# Designing an antibody Fv against a Roseibium NIPSNAP protein

The target is a NIPSNAP family protein from Roseibium, or possibly one domain of it. The site combines its N-terminus, a surface formed by a loop and neighbouring strands, and its C-terminal tail.

Target sequence: MLYDHRTYTCRPGTIKKHLKLYGEHGYDVQRKHLGQPVVYGAVESGNVNSYVHIWVYKDAADRAQRRAALGADPAWQAYLTKSADAAFLVSQVNQLMLPTAFFDPSET

Starting Fv: VH: QVQLVESGGGSVQPGRSLRLSCEASGFTLGGLGMHWVRQPPGKGLEWVSSIWGPGNLDAYADSVKGRFTISRDNARNSLYLQMNSLRLEDTAFYYCAKRGQIPKEKGKYLDYWGQGTLVTVSS VL: QSVLTQPPSASGTPGQRVTISCSGSSSDFELLNIYWYQQLPGTAPKLLIYRNNNRPSGVPDRFSGSRSGTSASLAISGLRSEDEADYYCAAPDSKIKIALVFGTGTKVTVL

Predicted structure:
């Protein structure tokens, strides 16, 4: 099991516009390939122009395969073009994480 | 009252297919963790397959990979196990089980099992 | 780590204490939460112990779970004839998590 914890930062004043663009054009196609996200939330304190989304995969090979399928989908490519043209995003960071031995996320 | 009811078991020849069903009542399957566990007559418990909503994850025992497929239909509140290319070694009672959840109240851990359905593979 | 090993049998007389061990070969075994199931003849497994040492409601306090390093144990104190059953430990797979690993099973006989 492999987590991909992603933090994306928008230009101040643009996060609501960006999340609308993503929600309309990106979310369904991303779910089609990556499945249900673990978390998808806007940061409420600290860097409030950021949002966090966490995805889960069986392993690194599963992540590579699903991300390749996503990247080849014309609907996702169209979203990426719209996002780049809108220029709301200024940075993105990810961390790959392994669950600890004592943590079973399906038990919560 | 929470209940899991398995169905679709029976006797089949090797190489044939069966589809097992597990209907849940008293709770919604949703994205919850669900399992198929089997037990050959007179033998121990063997995990077969699991499903979980996040990431649309599924997992299979090595003995059934490529032959069995787990799925769920939330509209019917049902879990399925499609069993293809059945072998003599697949003869077992098949249980549907809900992954237990850590309770807020001590002792209210929710781990539910069905009564099982028998699959017999014989020539 | 895909195998949890238990003794094949254990026995006692009424009122005695019986213990059943569960061991795994995985380096992560010491951190895994261990579950215990009772299976009466002809019935589905019933959860006795969750997360090493917790009892669900309705499980008598004469059943207890513990951990010691690379081993987990189920103890049955005040053994009764109705405790004659098969007992299984279980844990989530350390890598996949949603997969389960069952122990080899222990038949408890009341003499």
């Amino acid at each position: 099991m492999l987590y991909d914890h992603r933090t994306y930062t928008c230009r101040p004043g643009t996060i609501k516009k960006h999340l609308k663009l993503y929600g309309e054009h990106g979310y369904d196609v991303q779910r089609k390939h990556l499945g249900q996200p673990v978390v998808y939330g806007a940061v409420e304190s600290g860097n409030v122009n950021s949002y966090v989304h966490i995805w889960v995969y069986k392993d690194a090979a599963d992540r590579a395969q699903r991300r390749a399928a996503l990247g080849a989908d014309p609907a996702w490519q169209a979203y990426l073009t719209k996002s780049a043209d809108a220029a709301f995003l200024v940075s993105q960071v990810n961390q790959l994480m392994l669950p600890t031995a004592f943590f079973d996320p399906s038990e919560t | 009252q929470v209940q899991l009811v398995e169905s679709g078991g029976g006797s089949v020849q090797p190489g044939r297919s069966l589809r097992l069903s597990c209907e849940a009542s008293g709770f919604t399957l949703g994205g919850l963790g669900m399992h198929w566990v089997r037990q050959p007559p007179g033998k121990g418990l063997e995990w077969v397959s699991s499903i979980w909503g996040p990431g649309n994850l599924d997992a299979y025992a090595d003995s059934v990979k490529g032959r069995f497929t787990i799925s769920r239909d939330n509209a019917r509140n049902s879990l399925y196990l499609q069993m293809n290319s059945l072998r003599l070694e697949d003869t077992a009672f098949y249980y549907c089980a809900k992954r237990g959840q850590i309770p807020k109240e001590k002792g209210k851990y929710l781990d539910y099992w069905g009564q099982g359905t028998l699959v017999t593979v014989s020539s | 780590q895909s195998v949890l090993t238990q003794p094949p049998s254990a026995s006692g007389t009424p009122g005695q204490r019986v213990t059943i061990s569960c061991s795994g070969s995985s380096s992560d075994f010491e951190l895994l939460n261990i579950y215990w199931y009772q299976q009466l003849p002809g019935t589905a497994p019933k959860l006795l112990i969750y997360r090493n040492n917790n009892r669900p409601s309705g499980v008598p306090d004469r059943f207890s779970g513990s951990r010691s390093g690379t081993s987990a144990s189920l103890a049955i104190s005040g053994l009764r004839s109705e405790d004659e059953a098969d007992y299984y430990c279980a844990a989530p797979d350390s890598k996949i998590k949603i997969a389960l690993v069952f122990g080899t099973g222990t038949k408890v006989t009341v003499l």

All structures here are computed, and each mutation's effect is judged from a model's prediction, without measurement. H: and L: mark the binder's heavy and light chains, each numbered sequentially, and residues without a prefix belong to the target. Each candidate is built on and compared with the template, the best design so far.

## 1. CDR-H2 and CDR-L3

What does H:Asn56Leu + L:Ile96Leu do to the starting design? It makes a poorer predicted binder. H:Asn56 rests against Gly35, while L:Ile96 only grazes Met1. The model cannot place the candidate with confidence, so neither leucine can be blamed individually.

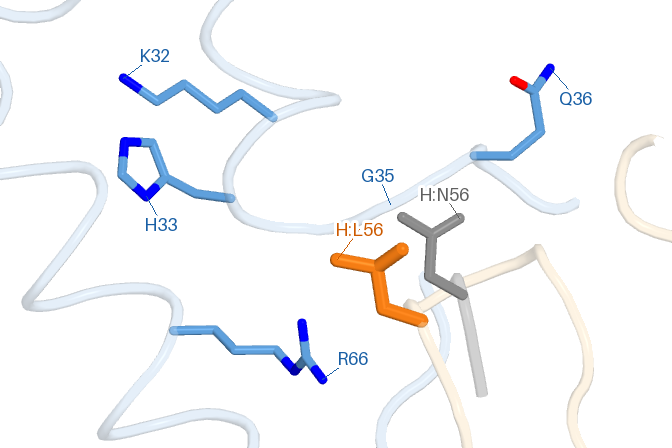
H:Asn56Leu near Gly35, Gln36 and Arg66, with the old side chain gray, the new one orange and target residues blue. In every panel, a dashed line is a polar contact in that particular model; some don't hold up in repeat predictions, and the text doesn't count them.

## 2. CDR-H3

How does H:Arg99Lys fare? The candidate is more likely to bind, by the model, and becomes the template. Arginine forms salt bridges with Asp104 and Glu107 and lies against Ser106. Lysine keeps the positive charge that suits this acidic tail, but only the Asp104 bridge. Neighbouring residues also lose packing, so the contacts do not explain the gain.

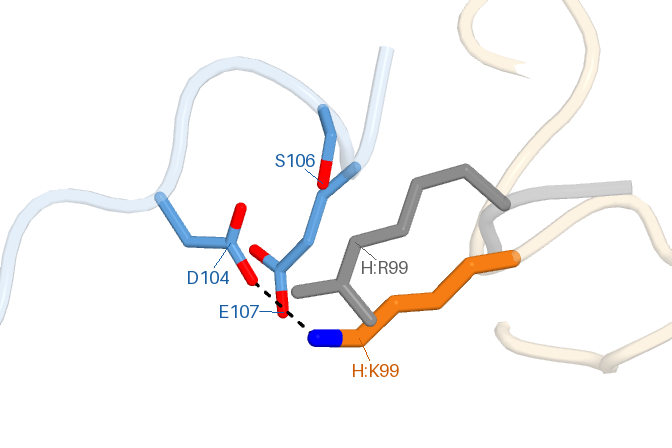
H:Arg99Lys beside Asp104, Ser106 and Glu107.

## 3. CDR-H2 and CDR-H3

What follows from H:Asn56Gly + H:Lys99Arg? The result is a much poorer predicted binder, with no reliable pose. In the template, H:Asn56 packs against Gly35 and hydrogen-bonds to the Gln36 backbone. Glycine has no side chain to do this and may loosen the loop, though its effect is mixed with that of replacing the lysine paired with Asp104.

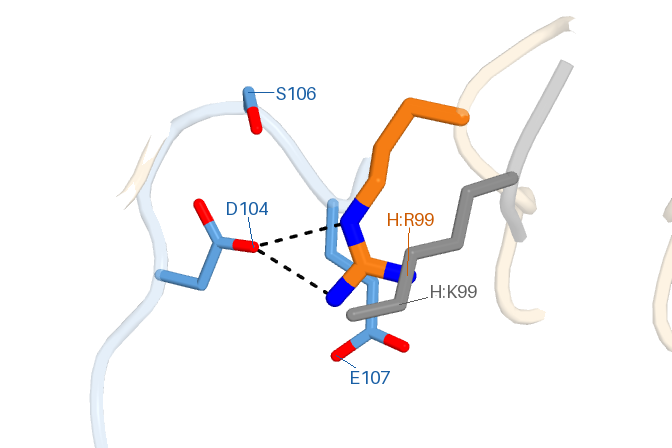
H:Lys99Arg near Asp104, Ser106 and Glu107.

## 4. CDR-H2

Is there room for H:Gly53Ser? By the model, this candidate is less likely to bind. Both residues merely brush Gln36. H:Trp52 gains packing on Ser106, but H:Asn56 loses its hydrogen bond to Gln36. The loop may depend on backbone angles that glycine adopts most easily.

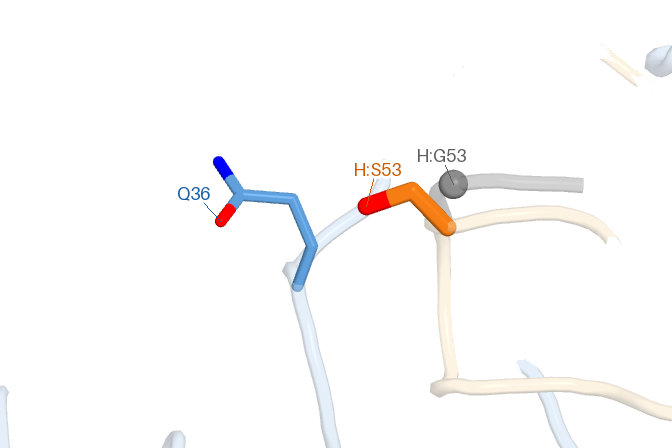
H:Gly53Ser beside Gln36.

## 5. CDR-H3 and CDR-L3

What happens with H:Lys99Asn + L:Lys97Ile? Binding becomes far less likely, by the model, and the pose is uncertain. H:Lys99 supplies the Asp104 salt bridge. L:Lys97 lies along Met1, Pro99 and Pro105 and hydrogen-bonds to the backbone of Thr100, Ala101 and Phe103. Asparagine lacks the charge and isoleucine the donor group, so either loss could matter.

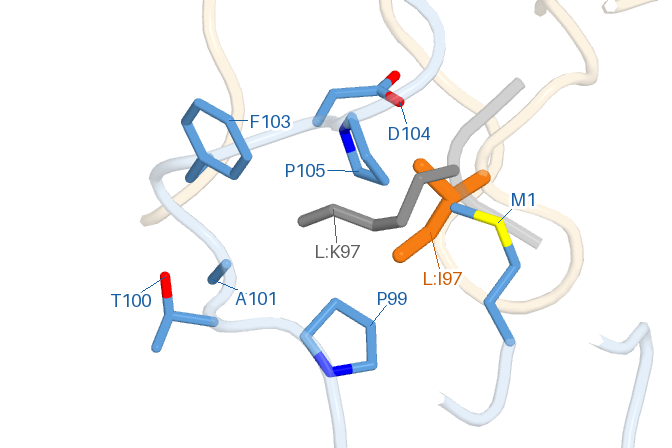
L:Lys97Ile among Met1, Pro99, Thr100, Ala101, Phe103 and Pro105.

## 6. CDR-H2 and CDR-L3

How does the template respond to H:Asn56Gly + L:Lys97Gly? It becomes a poorer predicted binder. The glycines only skim the target, giving up the asparagine's bond to Gln36 and the lysine's bonds to the tail backbone. H:His35 gains a hydrogen bond to Ser106 and H:Leu57 reaches Met1, apparently too little to compensate.

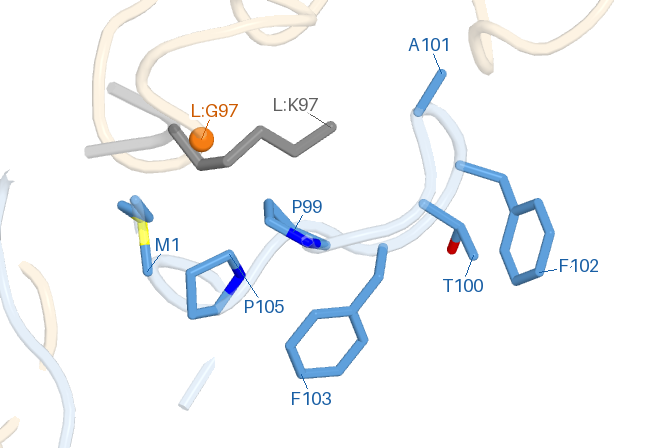
L:Lys97Gly near Met1 and the stretch from Pro99 to Pro105.

## 7. CDR-H1 and CDR-L1

What about H:Gly33Met + L:Asn33Arg? This pair gives a better predicted binder and forms the new template. H:Gly33 makes a backbone hydrogen bond with Thr108, whereas methionine lays its flexible, nonpolar side chain against Pro105 and Ser106. The arginine gives up the asparagine's bond to the Phe102 backbone, while L:Arg51 gains packing on Glu107. Added packing on the tail may explain the gain, but neither mutation is tested alone.

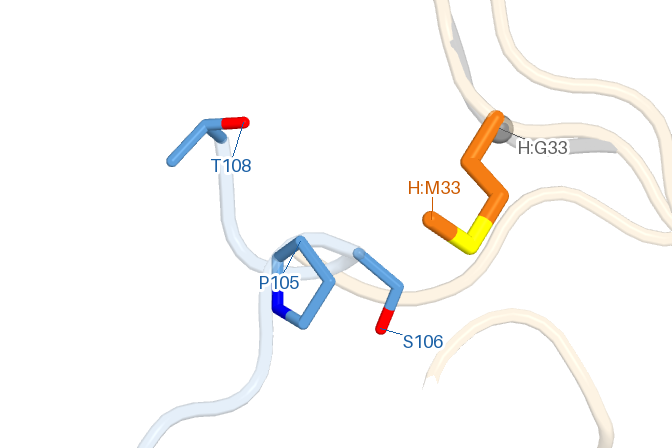
H:Gly33Met beside Pro105, Ser106 and Thr108.

## 8. CDR-H2

What does H:Gly55Tyr bring? The candidate is less likely to bind, by the model. The ring covers Gln36, Val38 and Val56, and the backbone bond to Arg66 survives. The glycine's backbone bond with Gln36 passes to H:Pro54. However, H:Asn56 loses its hold on Gly35 and Gln36 while gaining a bond to Arg66, and H:Trp52 leaves Met1. With these neighbours, the rearrangement seems to cost more than the ring adds.

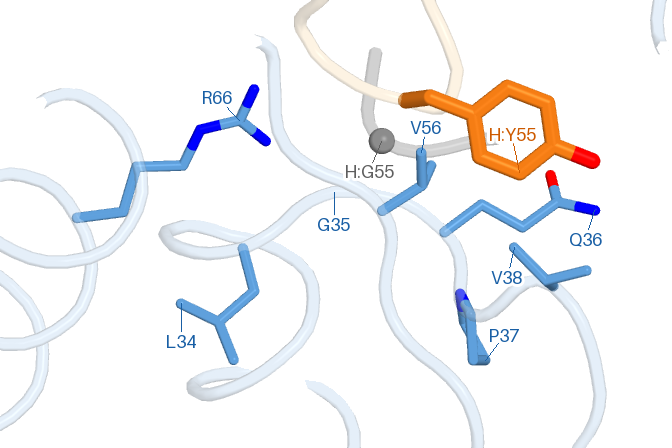
H:Gly55Tyr near Gln36, Val38, Val56 and Arg66.

## 9. CDR-H3

Does H:Lys99Arg matter on its own in this template? The candidate is about as likely to bind, by the model, and lysine stays. Arginine keeps the Asp104 salt bridge and adds a hydrogen bond to Ser106. Either positive side chain appears to serve here, so lysine's earlier advantage may depend on its surroundings.

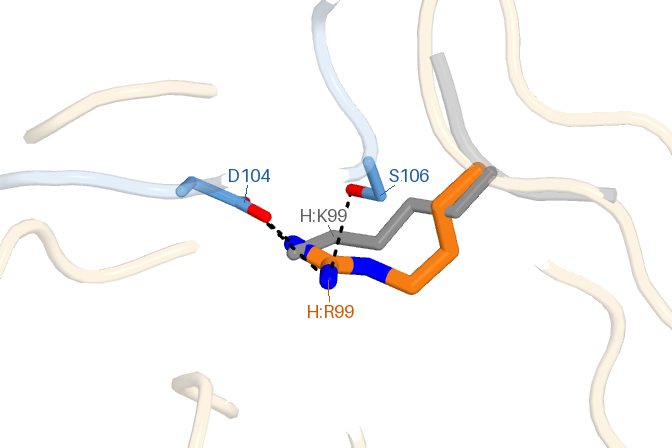
H:Lys99Arg beside Asp104 and Ser106.

## 10. CDR-H2

What is the effect of H:Gly53Asp? It yields a poorer predicted binder. Aspartate, like glycine, makes only glancing contact with Gln36, so the contacts offer no explanation. Together with the serine result, this suggests that the loop's shape favors glycine.

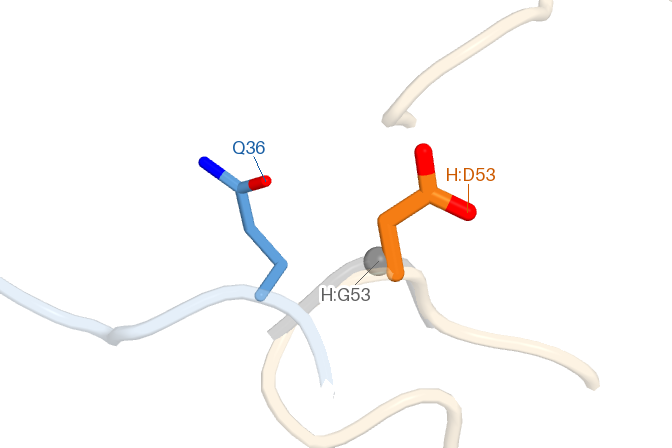
H:Gly53Asp beside Gln36.

## 11. CDR-H2

Where does H:Pro54Ser lead? By the model, the candidate is far less likely to bind, and it has no dependable pose. Proline packs against Val38 and restrains the backbone. Small, polar serine probably gives up both the nonpolar fit and the stiffness.

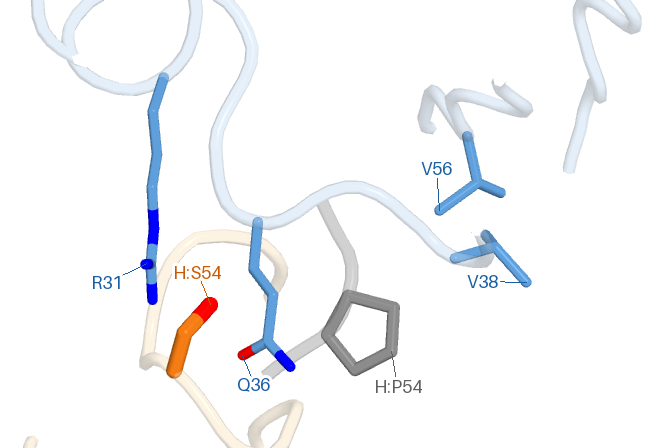
H:Pro54Ser, laid onto the template's pose, near Gln36, Val38 and Val56.

## 12. CDR-H1 and CDR-H2

How does H:Leu32Tyr + H:Asn56Leu + H:Leu57Tyr compare? It is a much poorer predicted binder that the model cannot position reliably. In the template, H:Leu32 grazes Thr108, H:Asn56 bonds to Gln36, and H:Leu57 nestles against Val56 and Tyr57. A tyrosine might crowd that last patch, but the three effects cannot be separated.

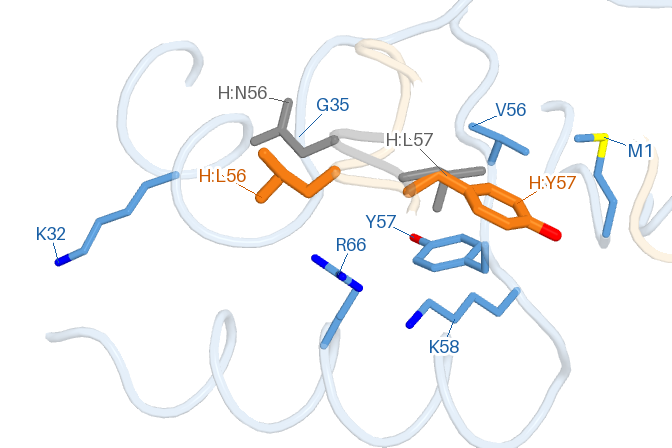
H:Leu57Tyr and H:Asn56Leu near Gly35, Val56, Tyr57 and Lys58.

## 13. CDR-H1

What difference does H:Gly31Ala make? It leaves an equally good predicted binder, and the template stays. Both residues sit at the fringe of Gln36, where an extra methyl group seems to find little to touch.

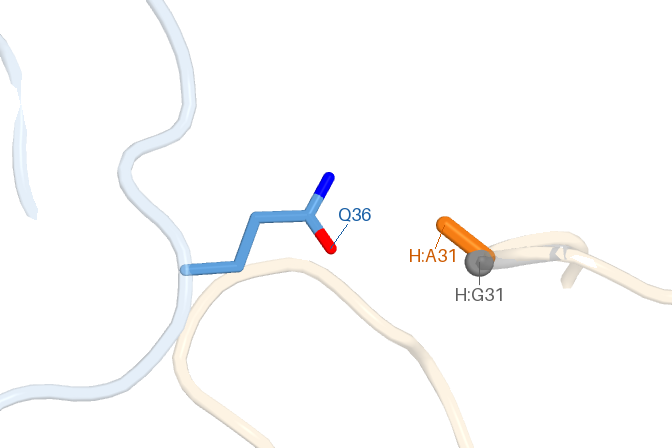
H:Gly31Ala beside Gln36.

## 14. CDR-H2 and CDR-L3

What comes of H:Gly55Tyr + H:Asn56Leu + L:Ile96Leu? The candidate is more likely to bind, by the model, and takes over as the template. The tyrosine again covers Gln36, Val38 and Val56, and now hydrogen-bonds to Gln36 too. H:Leu56 gives up the asparagine's bond to Gln36 but keeps the Gly35 packing and bonds to Arg66 through its backbone. L:Leu96 packs against Lys58, where isoleucine only grazed Met1. These gains seem to outweigh losses elsewhere, including H:Met33 leaving Pro105.

The tyrosine alone was unfavorable, as was the leucine pair in the starting design. Leucine at H:56 may suit the loop once tyrosine has shifted it, though the light-chain mutation could also contribute.

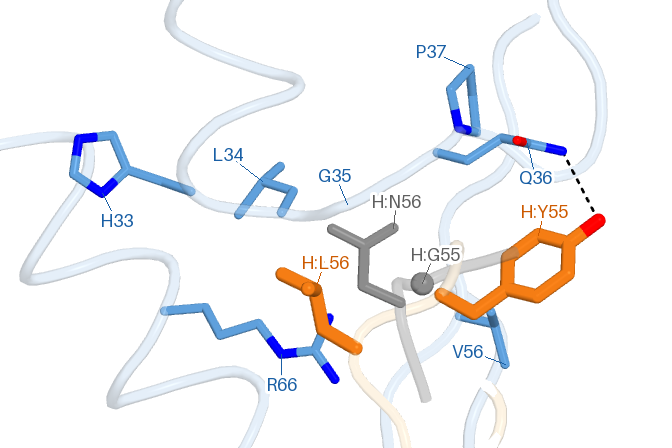
H:Gly55Tyr and H:Asn56Leu near Gly35, Gln36, Val56 and Arg66.

## 15. CDR-L1

What does L:Tyr35Gln change? By the model, binding is about as likely as before, so tyrosine remains. Its hydrogen bond to Glu107 disappears, and the shorter glutamine makes no lasting contact. The bond may be dispensable, or offset by new CDR-L3 packing on Met1 and Ala101.

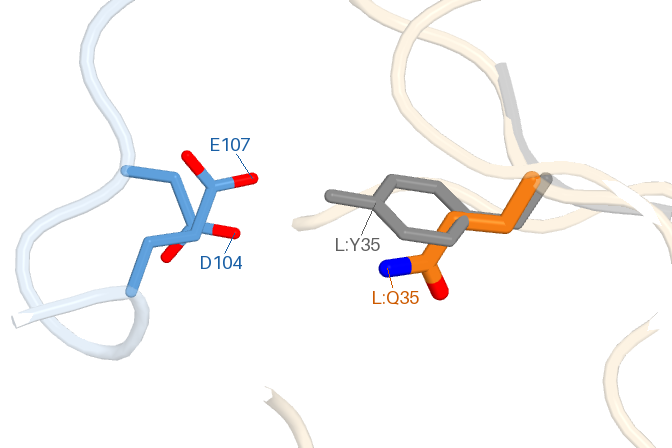
L:Tyr35Gln near Asp104 and Glu107.

## 16. The light-chain CDRs

How does L:Tyr35Phe + L:Arg51Phe + L:Ser94Asp turn out? It is a poorer predicted binder. L:Phe35 cannot hydrogen-bond to Glu107, and L:Phe51 puts a nonpolar ring against that glutamate, which arginine touched lightly. L:Asp94, like the serine, stays at the margin near Ala101. H:Tyr109 also loses its bond to Glu107, and H:Tyr55 its bond to Gln36. Since losing the L:Tyr35 bond was tolerated before, the cause may be the wider loss of polar partners or a more negative surface facing the acidic tail.

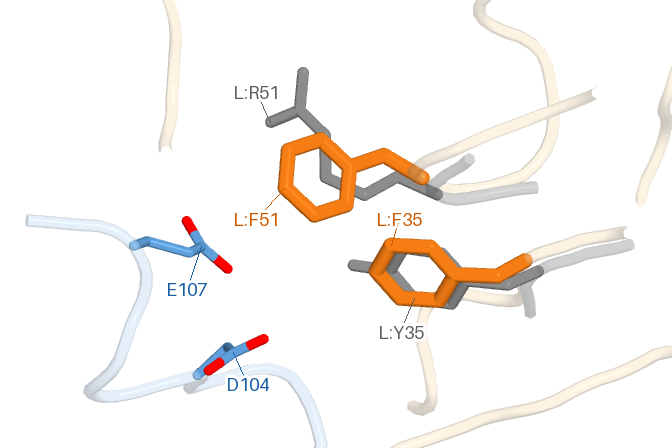
L:Arg51Phe and L:Tyr35Phe near Asp104 and Glu107.

## The resulting design

Candidate 14 is the best overall, a far better predicted binder than the start, with a confidently modelled interface. It carries H:Gly33Met + H:Gly55Tyr + H:Asn56Leu + H:Arg99Lys + L:Asn33Arg + L:Ile96Leu.

Final Fv: VH: QVQLVESGGGSVQPGRSLRLSCEASGFTLGGLMMHWVRQPPGKGLEWVSSIWGPYLLDAYADSVKGRFTISRDNARNSLYLQMNSLRLEDTAFYYCAKKGQIPKEKGKYLDYWGQGTLVTVSS VL: QSVLTQPPSASGTPGQRVTISCSGSSSDFELLRIYWYQQLPGTAPKLLIYRNNNRPSGVPDRFSGSRSGTSASLAISGLRSEDEADYYCAAPDSKLKIALVFGTGTKVTVL

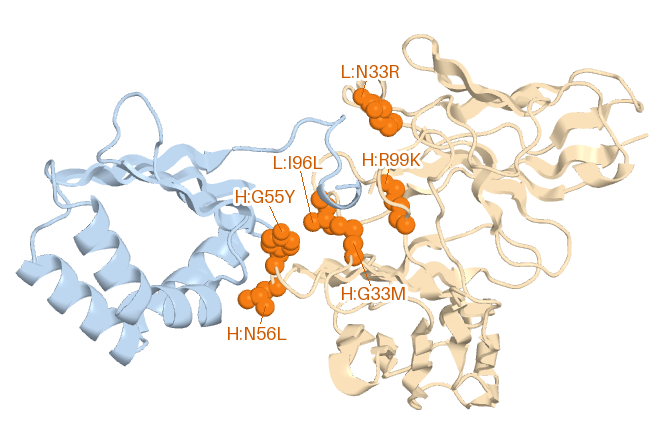
The final complex, with the target pale blue, the binder pale orange and side chains that differ from the start as orange spheres.

## What this target wants

Along the tail, the predictions favor positive and polar partners: lysine or arginine at H:99 for Asp104, a hydrogen-bond donor such as H:Tyr109 for Glu107, and lysine at L:97 for the exposed backbone of Thr100, Ala101 and Phe103. H:Trp52 and H:Met33 supply packing around Pro105 and Ser106.

Around Gln36, Val38 and Val56, they favor a largely nonpolar CDR-H2, with glycine at H:53, proline at H:54 and leucine at H:57. Tyrosine at H:55 is favored only in combination with leucines at H:56 and L:96. H:31 tolerates alanine, and L:35 tolerates glutamine.

The predictions argue against serine or aspartate at H:53 and serine at H:54. With less certainty, because these mutations come in groups, they also discourage glycine at H:56, removing the charges at H:99 and L:97, and surrounding Glu107 with nonpolar rings.